# Designing a nanobody against a fungal CENP-V/GFA protein

The target is a CENP-V/GFA domain-containing protein from the Aspergillaceae. The site combines its N-terminal tail, a strand near its C-terminus and the residues just beyond.

Target sequence: MSFFPTPTSERSTHQGSCHCGAVRFHFSLSPPLSEYPVVNCNCSICSKNGYLLVYPSLKDFTLESGDETIRTHQFGRHQAKHEFCGTCGSSCFIRLVGEDAPSIVAVNVRLLEECDLDKLNYKKVDGRSF

Starting nanobody: QVQLQESGGGLVQAGGSLRLSCAASGRTFDLDTVGWFRQAPGKEREFVAAILLIGGPTKYVDSVKGRFTISRDNSKNTVYLEMNSLKPEDTAVYYCGARKSGYYDADRPDKYDYWGQGTQVTVSS

Modelled complex:
Amino acid sequence: MSFFPTPTSERSTHQGSCHCGAVRFHFSLSPPLSEYPVVNCNCSICSKNGYLLVYPSLKDFTLESGDETIRTHQFGRHQAKHEFCGTCGSSCFIRLVGEDAPSIVAVNVRLLEECDLDKLNYKKVDGRSF
Amino acid sequence: QVQLQESGGGLVQAGGSLRLSCAASGRTFDLDTVGWFRQAPGKEREFVAAILLIGGPTKYVDSVKGRFTISRDNSKNTVYLEMNSLKPEDTAVYYCGARKSGYYDADRPDKYDYWGQGTQVTVSS
Repeated sequence: MSFFPTPTSERSTHQGSCHCGAVRFHFSLSPPLSEYPVVNCNCSICSKNGYLLVYPSLKDFTLESGDETIRTHQFGRHQAKHEFCGTCGSSCFIRLVGEDAPSIVAVNVRLLEECDLDKLNYKKVDGRSF
Repeated sequence: QVQLQESGGGLVQAGGSLRLSCAASGRTFDLDTVGWFRQAPGKEREFVAAILLIGGPTKYVDSVKGRFTISRDNSKNTVYLEMNSLKPEDTAVYYCGARKSGYYDADRPDKYDYWGQGTQVTVSS
């Protein structure tokens, strides 16, 4: 089953940062963000971290600065690294662990510059019942 | 629309194993959950297992924990139910269900939007 949208011929490009500016990044996304089913999961970590997630391919994602500032939280089966800014606490990315992990990074769209969160399409995911 | 097709059922002796497959086609990108349910004659459809398609956490009914494993193949639009240590009480028609996104418990069959036709599993003593 495909969990991520199938790429199309259209792309959009995005830039973002944590609150203090130490972590900066950009990525491109297909389908474009305006058509992307942005994941809004209600599980405990997603709810507490305020995640609104998109999943660009790793080859389409660039961390411009802040690698030394990023701190990591893992739990459970330790299959995901939840990355946040060690200075301001902004919840930034989820990186997947293991050789068989898909080559994607989860990005919290709350960190995007010039993004109207009220105009995005959200996919509600019931992680809490699991 | 989404179409689901189960396969892998059959007759097996107690203690044996089977692997069920649920192949999905159509507009699958809106789905958040795939679940396995089963129905024995004269009984209501019972929750067996579910997998959340993002992240892959799983849920099982207590009677199958440790014996059944739900998994998925990201490349094939397919969800599996590996059934080990089968017992006669596992005999039922097994249904694959898929659910569009929403904040509902995965064990509620009334919240599933698509169903396969079912595959018979018969466990002889």

Residues are numbered sequentially along each chain, without an antibody numbering scheme. All structures and binding outcomes here come from computer prediction, and none is an experimental measurement. Each candidate makes substitutions in the parent, the best nanobody so far, and replaces it only if superior by the score.

1. What does Phe29Tyr+Asp105Pro do? In CDR1, Phe29 makes a backbone hydrogen bond to target Lys123; in CDR3, Asp105 rests against target Ser129. The candidate is predicted to bind more tightly and becomes the parent. Tyr29 keeps the bond, while Pro105 only grazes target Asp126 and Ser129. Proline may stiffen the loop, but neither substitution can be credited alone.

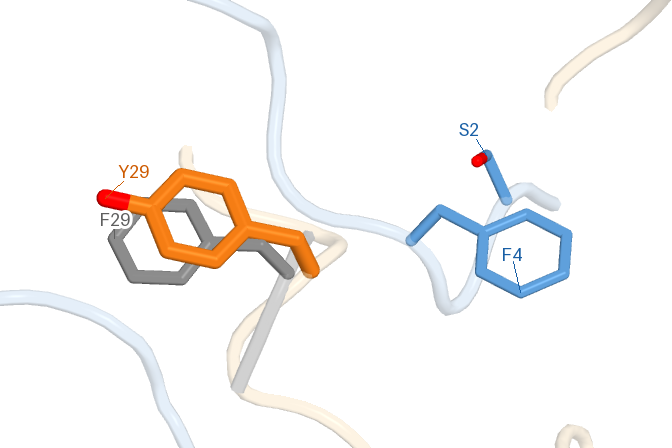
Phe29Tyr near target Ser2 and Phe4, with the old side chain gray, the new one orange and target residues blue. Dashes in these pictures mark polar contacts in a single prediction; the text counts only contacts that most of the models share.

2. How does Leu31Phe fare? Leu31 in CDR1 also hydrogen-bonds to target Lys123 through the backbone. This candidate is superior by the score and is carried forward. Phe31 retains that bond and reaches target Met1, though binder Leu53 loses touch with it. The larger ring probably gives methionine a good hydrophobic surface.

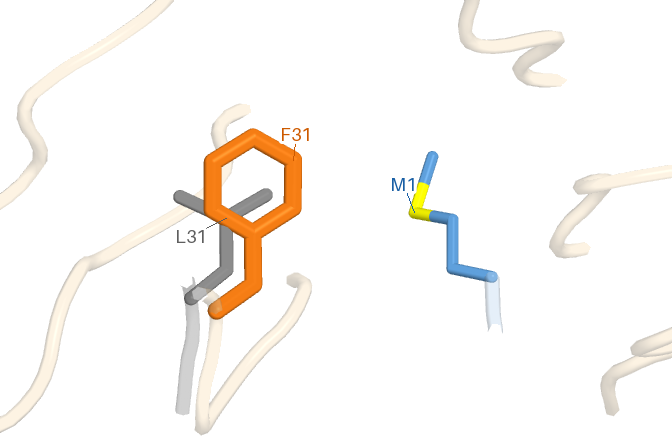
Leu31Phe beside target Met1.

3. What about Ile54Glu+Pro57Tyr+Gly102Gln? In CDR2, Ile54 touches target Phe3, Phe4 and Tyr55, and Pro57 touches target Phe130. Gly102 in CDR3 pairs backbones with target Lys124. The result is far inferior by the score, with no reliable placement of the nanobody. A charge among aromatic rings could be costly, as could losing the glycine.

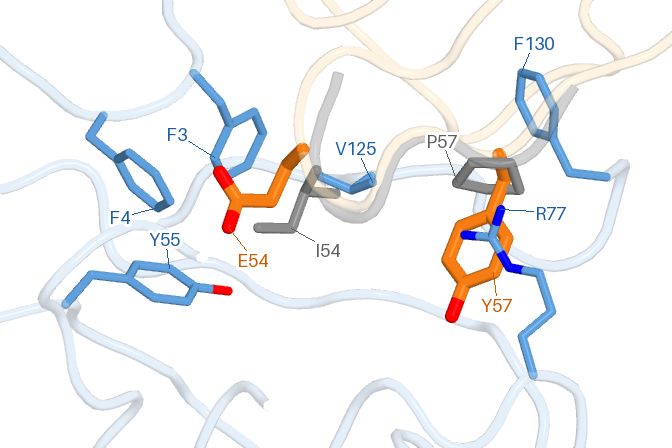
Ile54Glu and Pro57Tyr overlaid on the parent's pose, with target Phe3, Phe4, Tyr55 and Phe130.

4. What happens with Leu52Phe? This CDR2 leucine nestles against target Val125 and Phe130. Predicted binding is much weaker, and no dependable pose emerges. The space likely cannot take a rigid, larger ring.

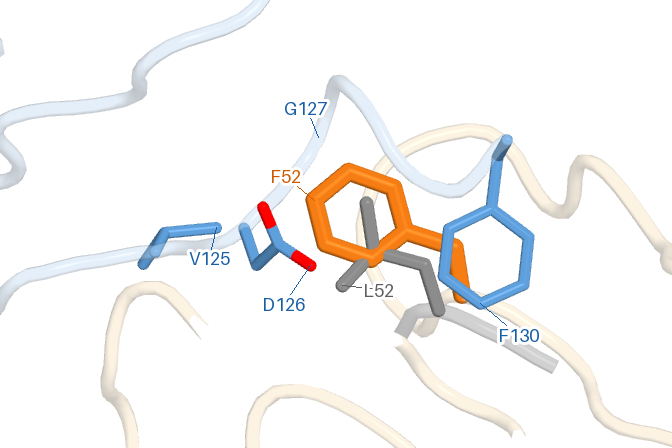
Leu52Phe with target Val125 and Phe130.

5. How does Asp32Ser compare? Asp32 in CDR1 just brushes the target from Lys123 to Asp126. The candidate is predicted to bind more tightly, making it the new parent. Ser32 settles against target Val125, binder Ser101 gains a hydrogen bond to the target Lys124 backbone, and framework Asp73 pairs backbones with target Met1. A small, neutral residue probably sits more easily beside valine than a carboxylate does.

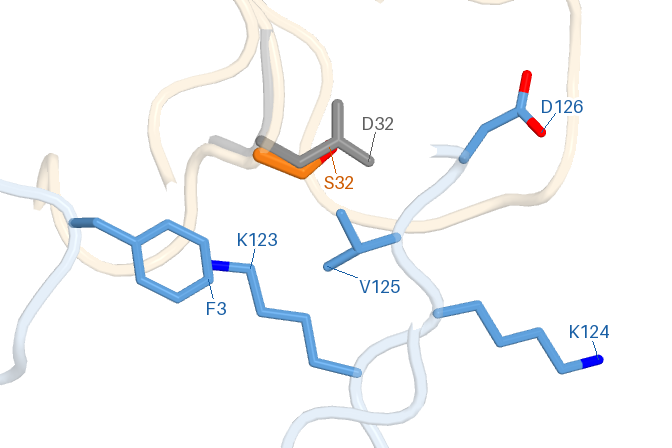
Asp32Ser with target Phe3 and Lys123 through Asp126.

6. Does Lys100Asp matter? Lys100 in CDR3 makes only glancing contact with target Lys123. The two designs are about level by the score, so the parent stays. Asp100 is equally peripheral, which may be why reversing the charge near a lysine achieves so little.

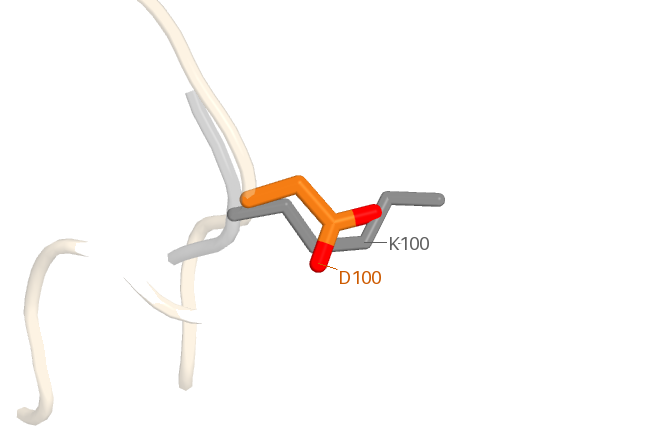
Lys100Asp, with no target residue close enough to draw.

7. What does Leu52Val do? Here a smaller side chain replaces the leucine touching target Val125 and Phe130. The candidate is inferior by the score. Val52 reaches only Phe130, and binder Phe31, Val34 and Leu53 lose target Met1. With phenylalanine also unfavorable, leucine appears to be the size that fits.

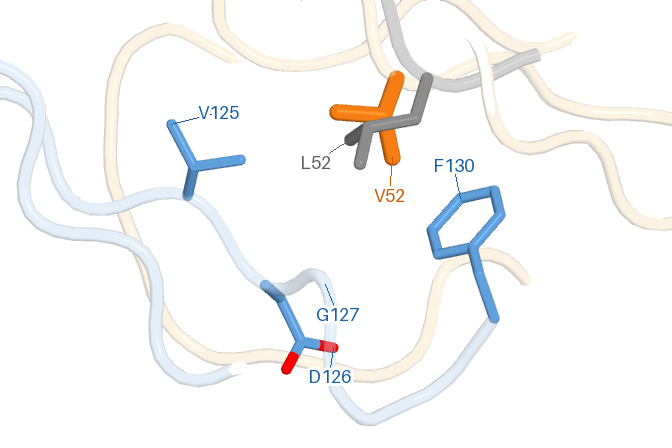
Leu52Val with target Val125 and Phe130.

8. What comes of Gly102Ala+Tyr103Trp+Tyr104Trp in CDR3? Gly102 bonds to the target Lys124 backbone. Tyr103 hydrogen-bonds to target Asn40 and lies against Asn42, Lys124, Val125 and Asp126, while Tyr104 skims target Asp126 and Ser129. The trio is predicted to bind far more weakly, and its pose is uncertain. Added bulk may crowd the loop, though no single cause is isolated.

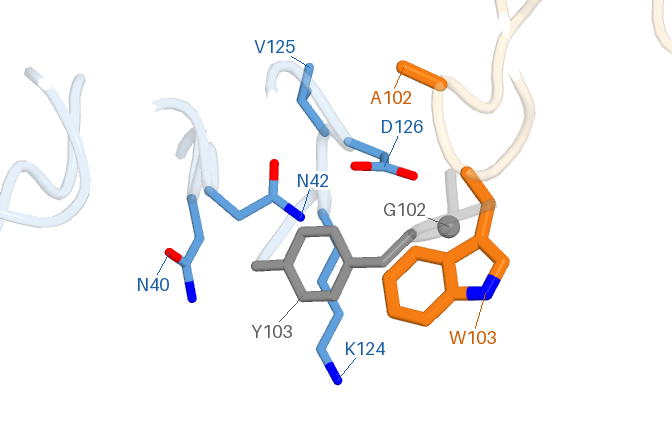
Gly102Ala and Tyr103Trp with target Asn40, Asn42 and Lys124 through Asp126.

9. How about Ala50Ile+Leu53Tyr in CDR2? Ala50 touches target Phe130, and Leu53 touches target Met1 and Phe3. By the score, the pair is greatly inferior. Ile50 keeps Phe130, but Tyr53 holds only Phe3. New hydrogen bonds from binder Lys59 and Ala106 to target Ser129 apparently cannot offset a poorer fit at one or both positions.

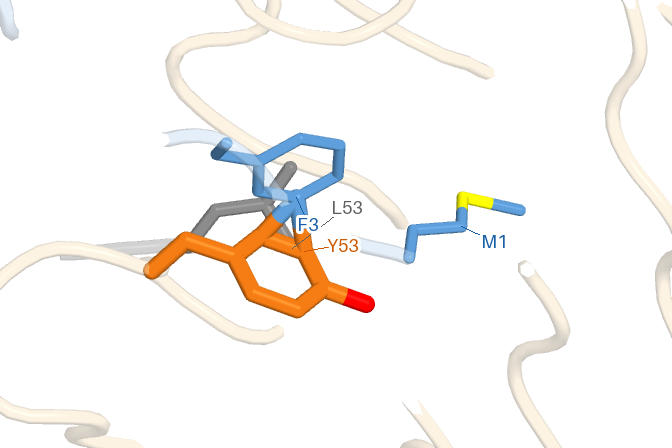
Leu53Tyr with target Met1 and Phe3.

10. What does Gly102Glu do alone? The glycine's contact is its backbone pairing with target Lys124. Predicted binding weakens sharply. Glu102 keeps that pairing and adds another with target Asp126, so the contacts do not explain the drop. The loop may need glycine's flexibility, consistent with both earlier candidates that replace it.

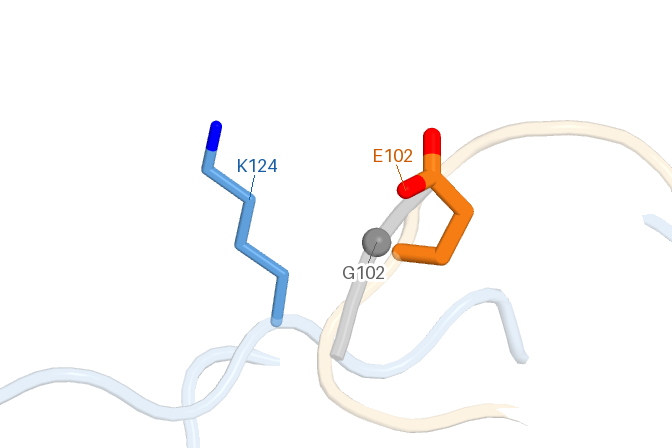
Gly102Glu beside target Lys124.

11. What follows from Thr28Ser+Tyr29Trp+Lys59Val? In CDR1, Thr28 grazes target Met1 and Ser2, while Tyr29 touches target Pro5 and Pro37 and bonds to Lys123. Lys59 in CDR2 lies against target Phe130. This candidate is far inferior by the score. The nanobody docks differently: Ser28 and Trp29 have no stable contacts, and Val59 meets target Met1 and Phe3. Tryptophan may not fit by the prolines, but any of the three could be responsible.

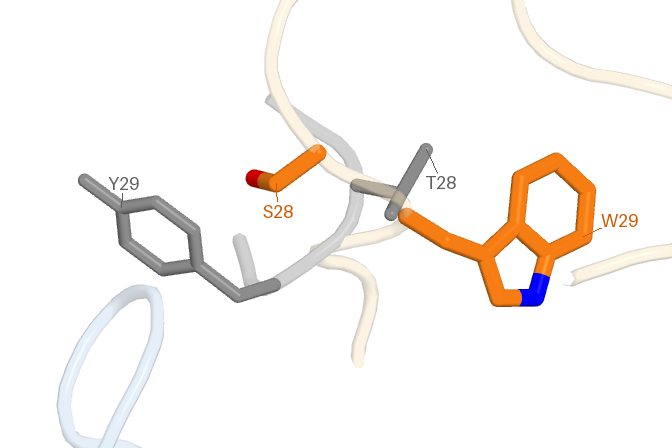
Thr28Ser and Tyr29Trp, with the parent overlaid on the candidate's pose and no target residue close enough to draw.

12. What is the effect of Asp30Pro? Asp30 in CDR1 has only marginal contact with target Lys123. The candidate is predicted to bind much more weakly and has no trustworthy pose. Proline lacks an amide hydrogen and restricts the backbone, which probably disturbs the bonds that neighboring Tyr29 and Phe31 make to target Lys123.

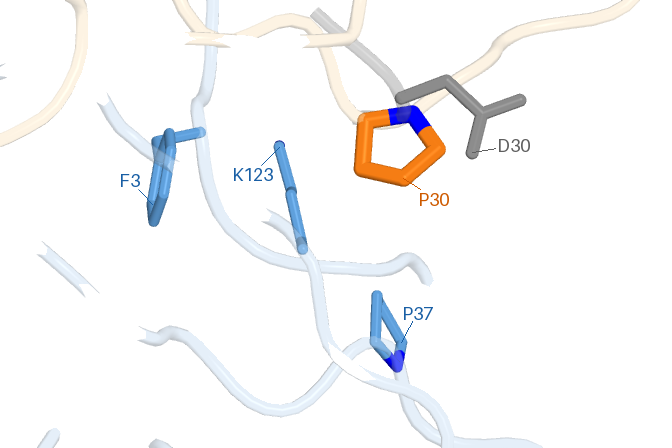
Asp30Pro overlaid on the parent's pose, with target Phe3, Pro37 and Lys123.

13. How does Tyr103Leu perform? The tyrosine hydrogen-bonds to target Asn40 and covers Asn42 and Lys124 through Asp126. Leucine is far inferior by the score. It keeps target Asn42, Lys124 and Asp126 but loses Val125 and the Asn40 bonds, suggesting that hydrophobic bulk alone is insufficient.

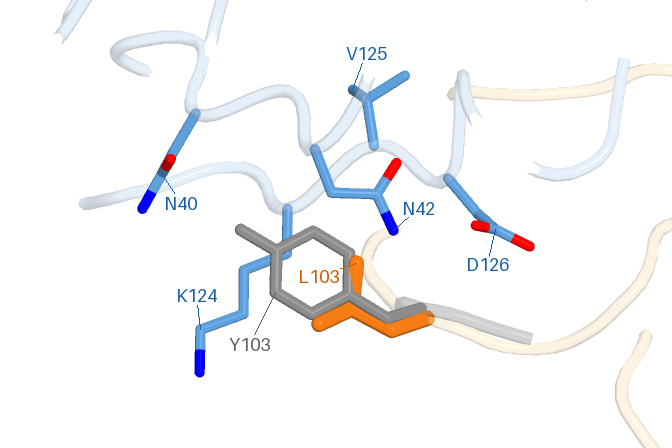
Tyr103Leu with target Asn40, Asn42 and Lys124 through Asp126.

14. And Tyr103Thr? This swaps the same tyrosine, bonded to target Asn40, for a short side chain with a hydroxyl. Predicted binding is much weaker than the parent's. Thr103 touches only target Lys124. The position seems to need both the ring's surface and a hydroxyl held far enough out.

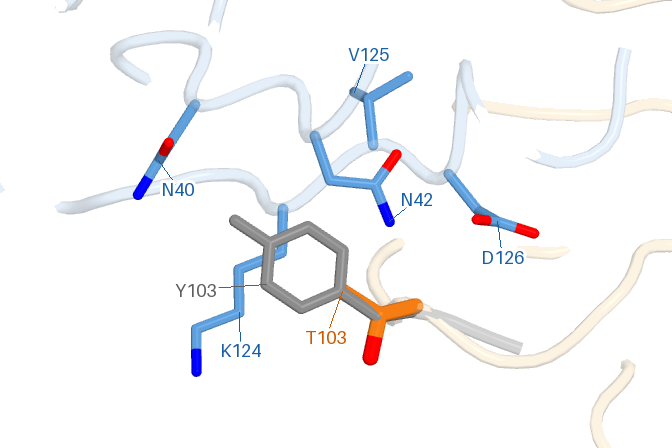
Tyr103Thr with target Asn40, Asn42 and Lys124 through Asp126.

15. What does Leu53Trp change? Binder Leu53 sits against target Met1 and Phe3. The candidate comes out inferior by the score. Like tyrosine, Trp53 keeps only Phe3. Binder Phe31 and Val34 also lose Met1, while Tyr29 gains target Ser2 and Phe4. The large ring probably pushes the target's tail into a less favorable position.

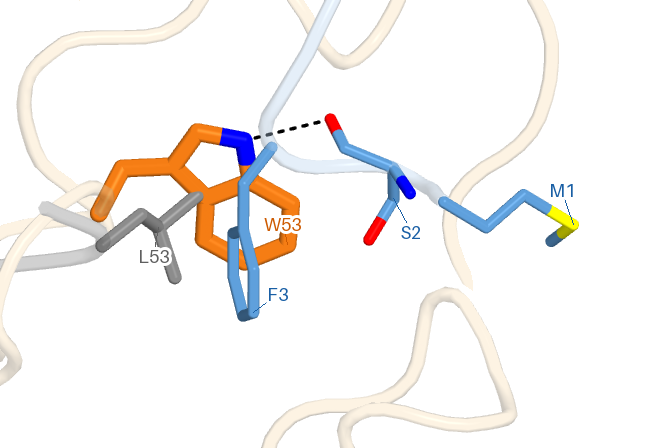
Leu53Trp with target Met1, Ser2 and Phe3.

16. What about Leu53Ile+Tyr103Leu+Ala106Val? Binder Leu53 touches target Met1 and Phe3, Tyr103 bonds to target Asn40, and Ala106 in CDR3 touches target Phe130. The combination is predicted to bind far more weakly, with no convincing pose. Tyr103Leu is already very unfavorable alone, so this says little about the other two.

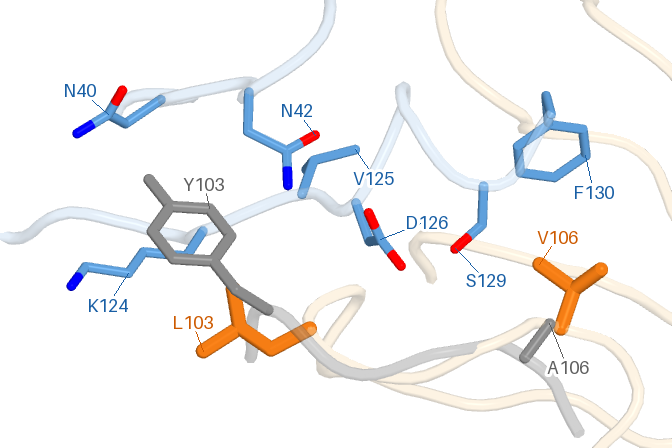
Tyr103Leu and Ala106Val with target Asn40, Asn42, Lys124 and Phe130.

17. How does Ile54Met+Pro57Arg+Tyr104Glu fare? Ile54 now touches target Phe3 and Tyr55, Pro57 touches target Phe130, and Tyr104 skims target Asp126 and Ser129. The candidate is superior by the score and becomes the parent. Met54 keeps Phe3 and trades Tyr55 for target Val39, Cys41 and Val125. Arg57 retains Phe130, and Glu104 only grazes Asp126. Methionine's flexible reach into a hydrophobic patch is a plausible reason, though it is not tested alone.

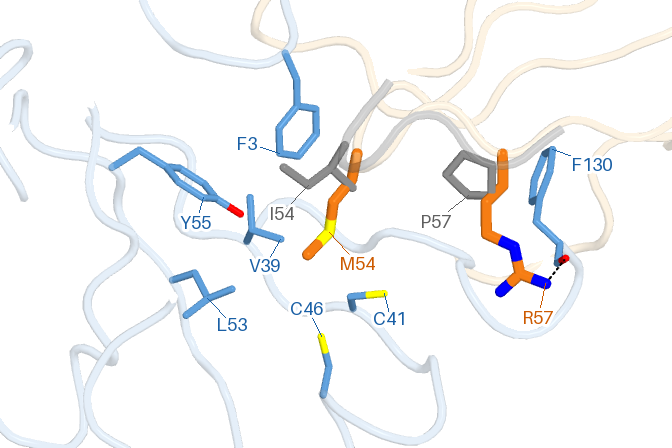
Ile54Met and Pro57Arg with target Phe3, Val39, Cys41, Tyr55 and Phe130.

Candidate 17 is the best overall, carrying Phe29Tyr+Leu31Phe+Asp32Ser+Ile54Met+Pro57Arg+Tyr104Glu+Asp105Pro. It is predicted to bind far more tightly than the starting nanobody, with a confidently modelled interface.

Final sequence: QVQLQESGGGLVQAGGSLRLSCAASGRTYDFSTVGWFRQAPGKEREFVAAILLMGGRTKYVDSVKGRFTISRDNSKNTVYLEMNSLKPEDTAVYYCGARKSGYEPADRPDKYDYWGQGTQVTVSS

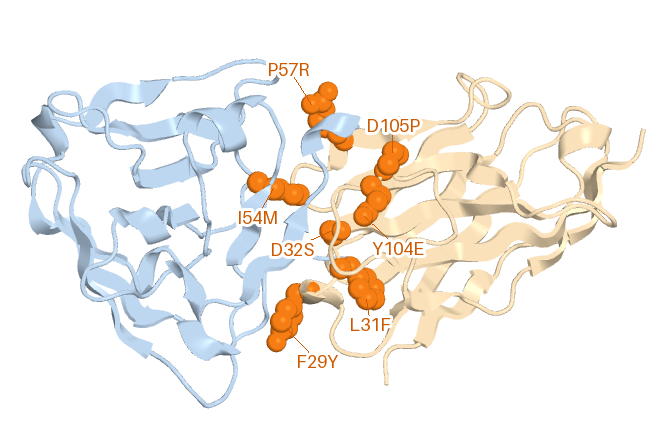
The final complex, with the target pale blue, the binder pale orange and substituted side chains as orange spheres.

The predictions favor a binder that grips the target's Lys123 to Val125 strand with backbone hydrogen bonds and surrounds it with well-sized hydrophobic side chains. Binder Tyr29, Phe31, Ser101 and Gly102 supply those bonds, with small, neutral Ser32 alongside. Tyr103 provides a ring and hydrogen bonds to target Asn40. Phe31 and Leu53 hold the target's tail, Leu52 bridges target Val125 and Phe130, and flexible Met54 reaches target Val39 and Cys41. Charged residues appear tolerated at binder positions 57, 100 and 104.

The predictions disfavor proline at binder position 30, replacing Gly102 or Tyr103, resizing Leu52, and large aromatic rings at position 53.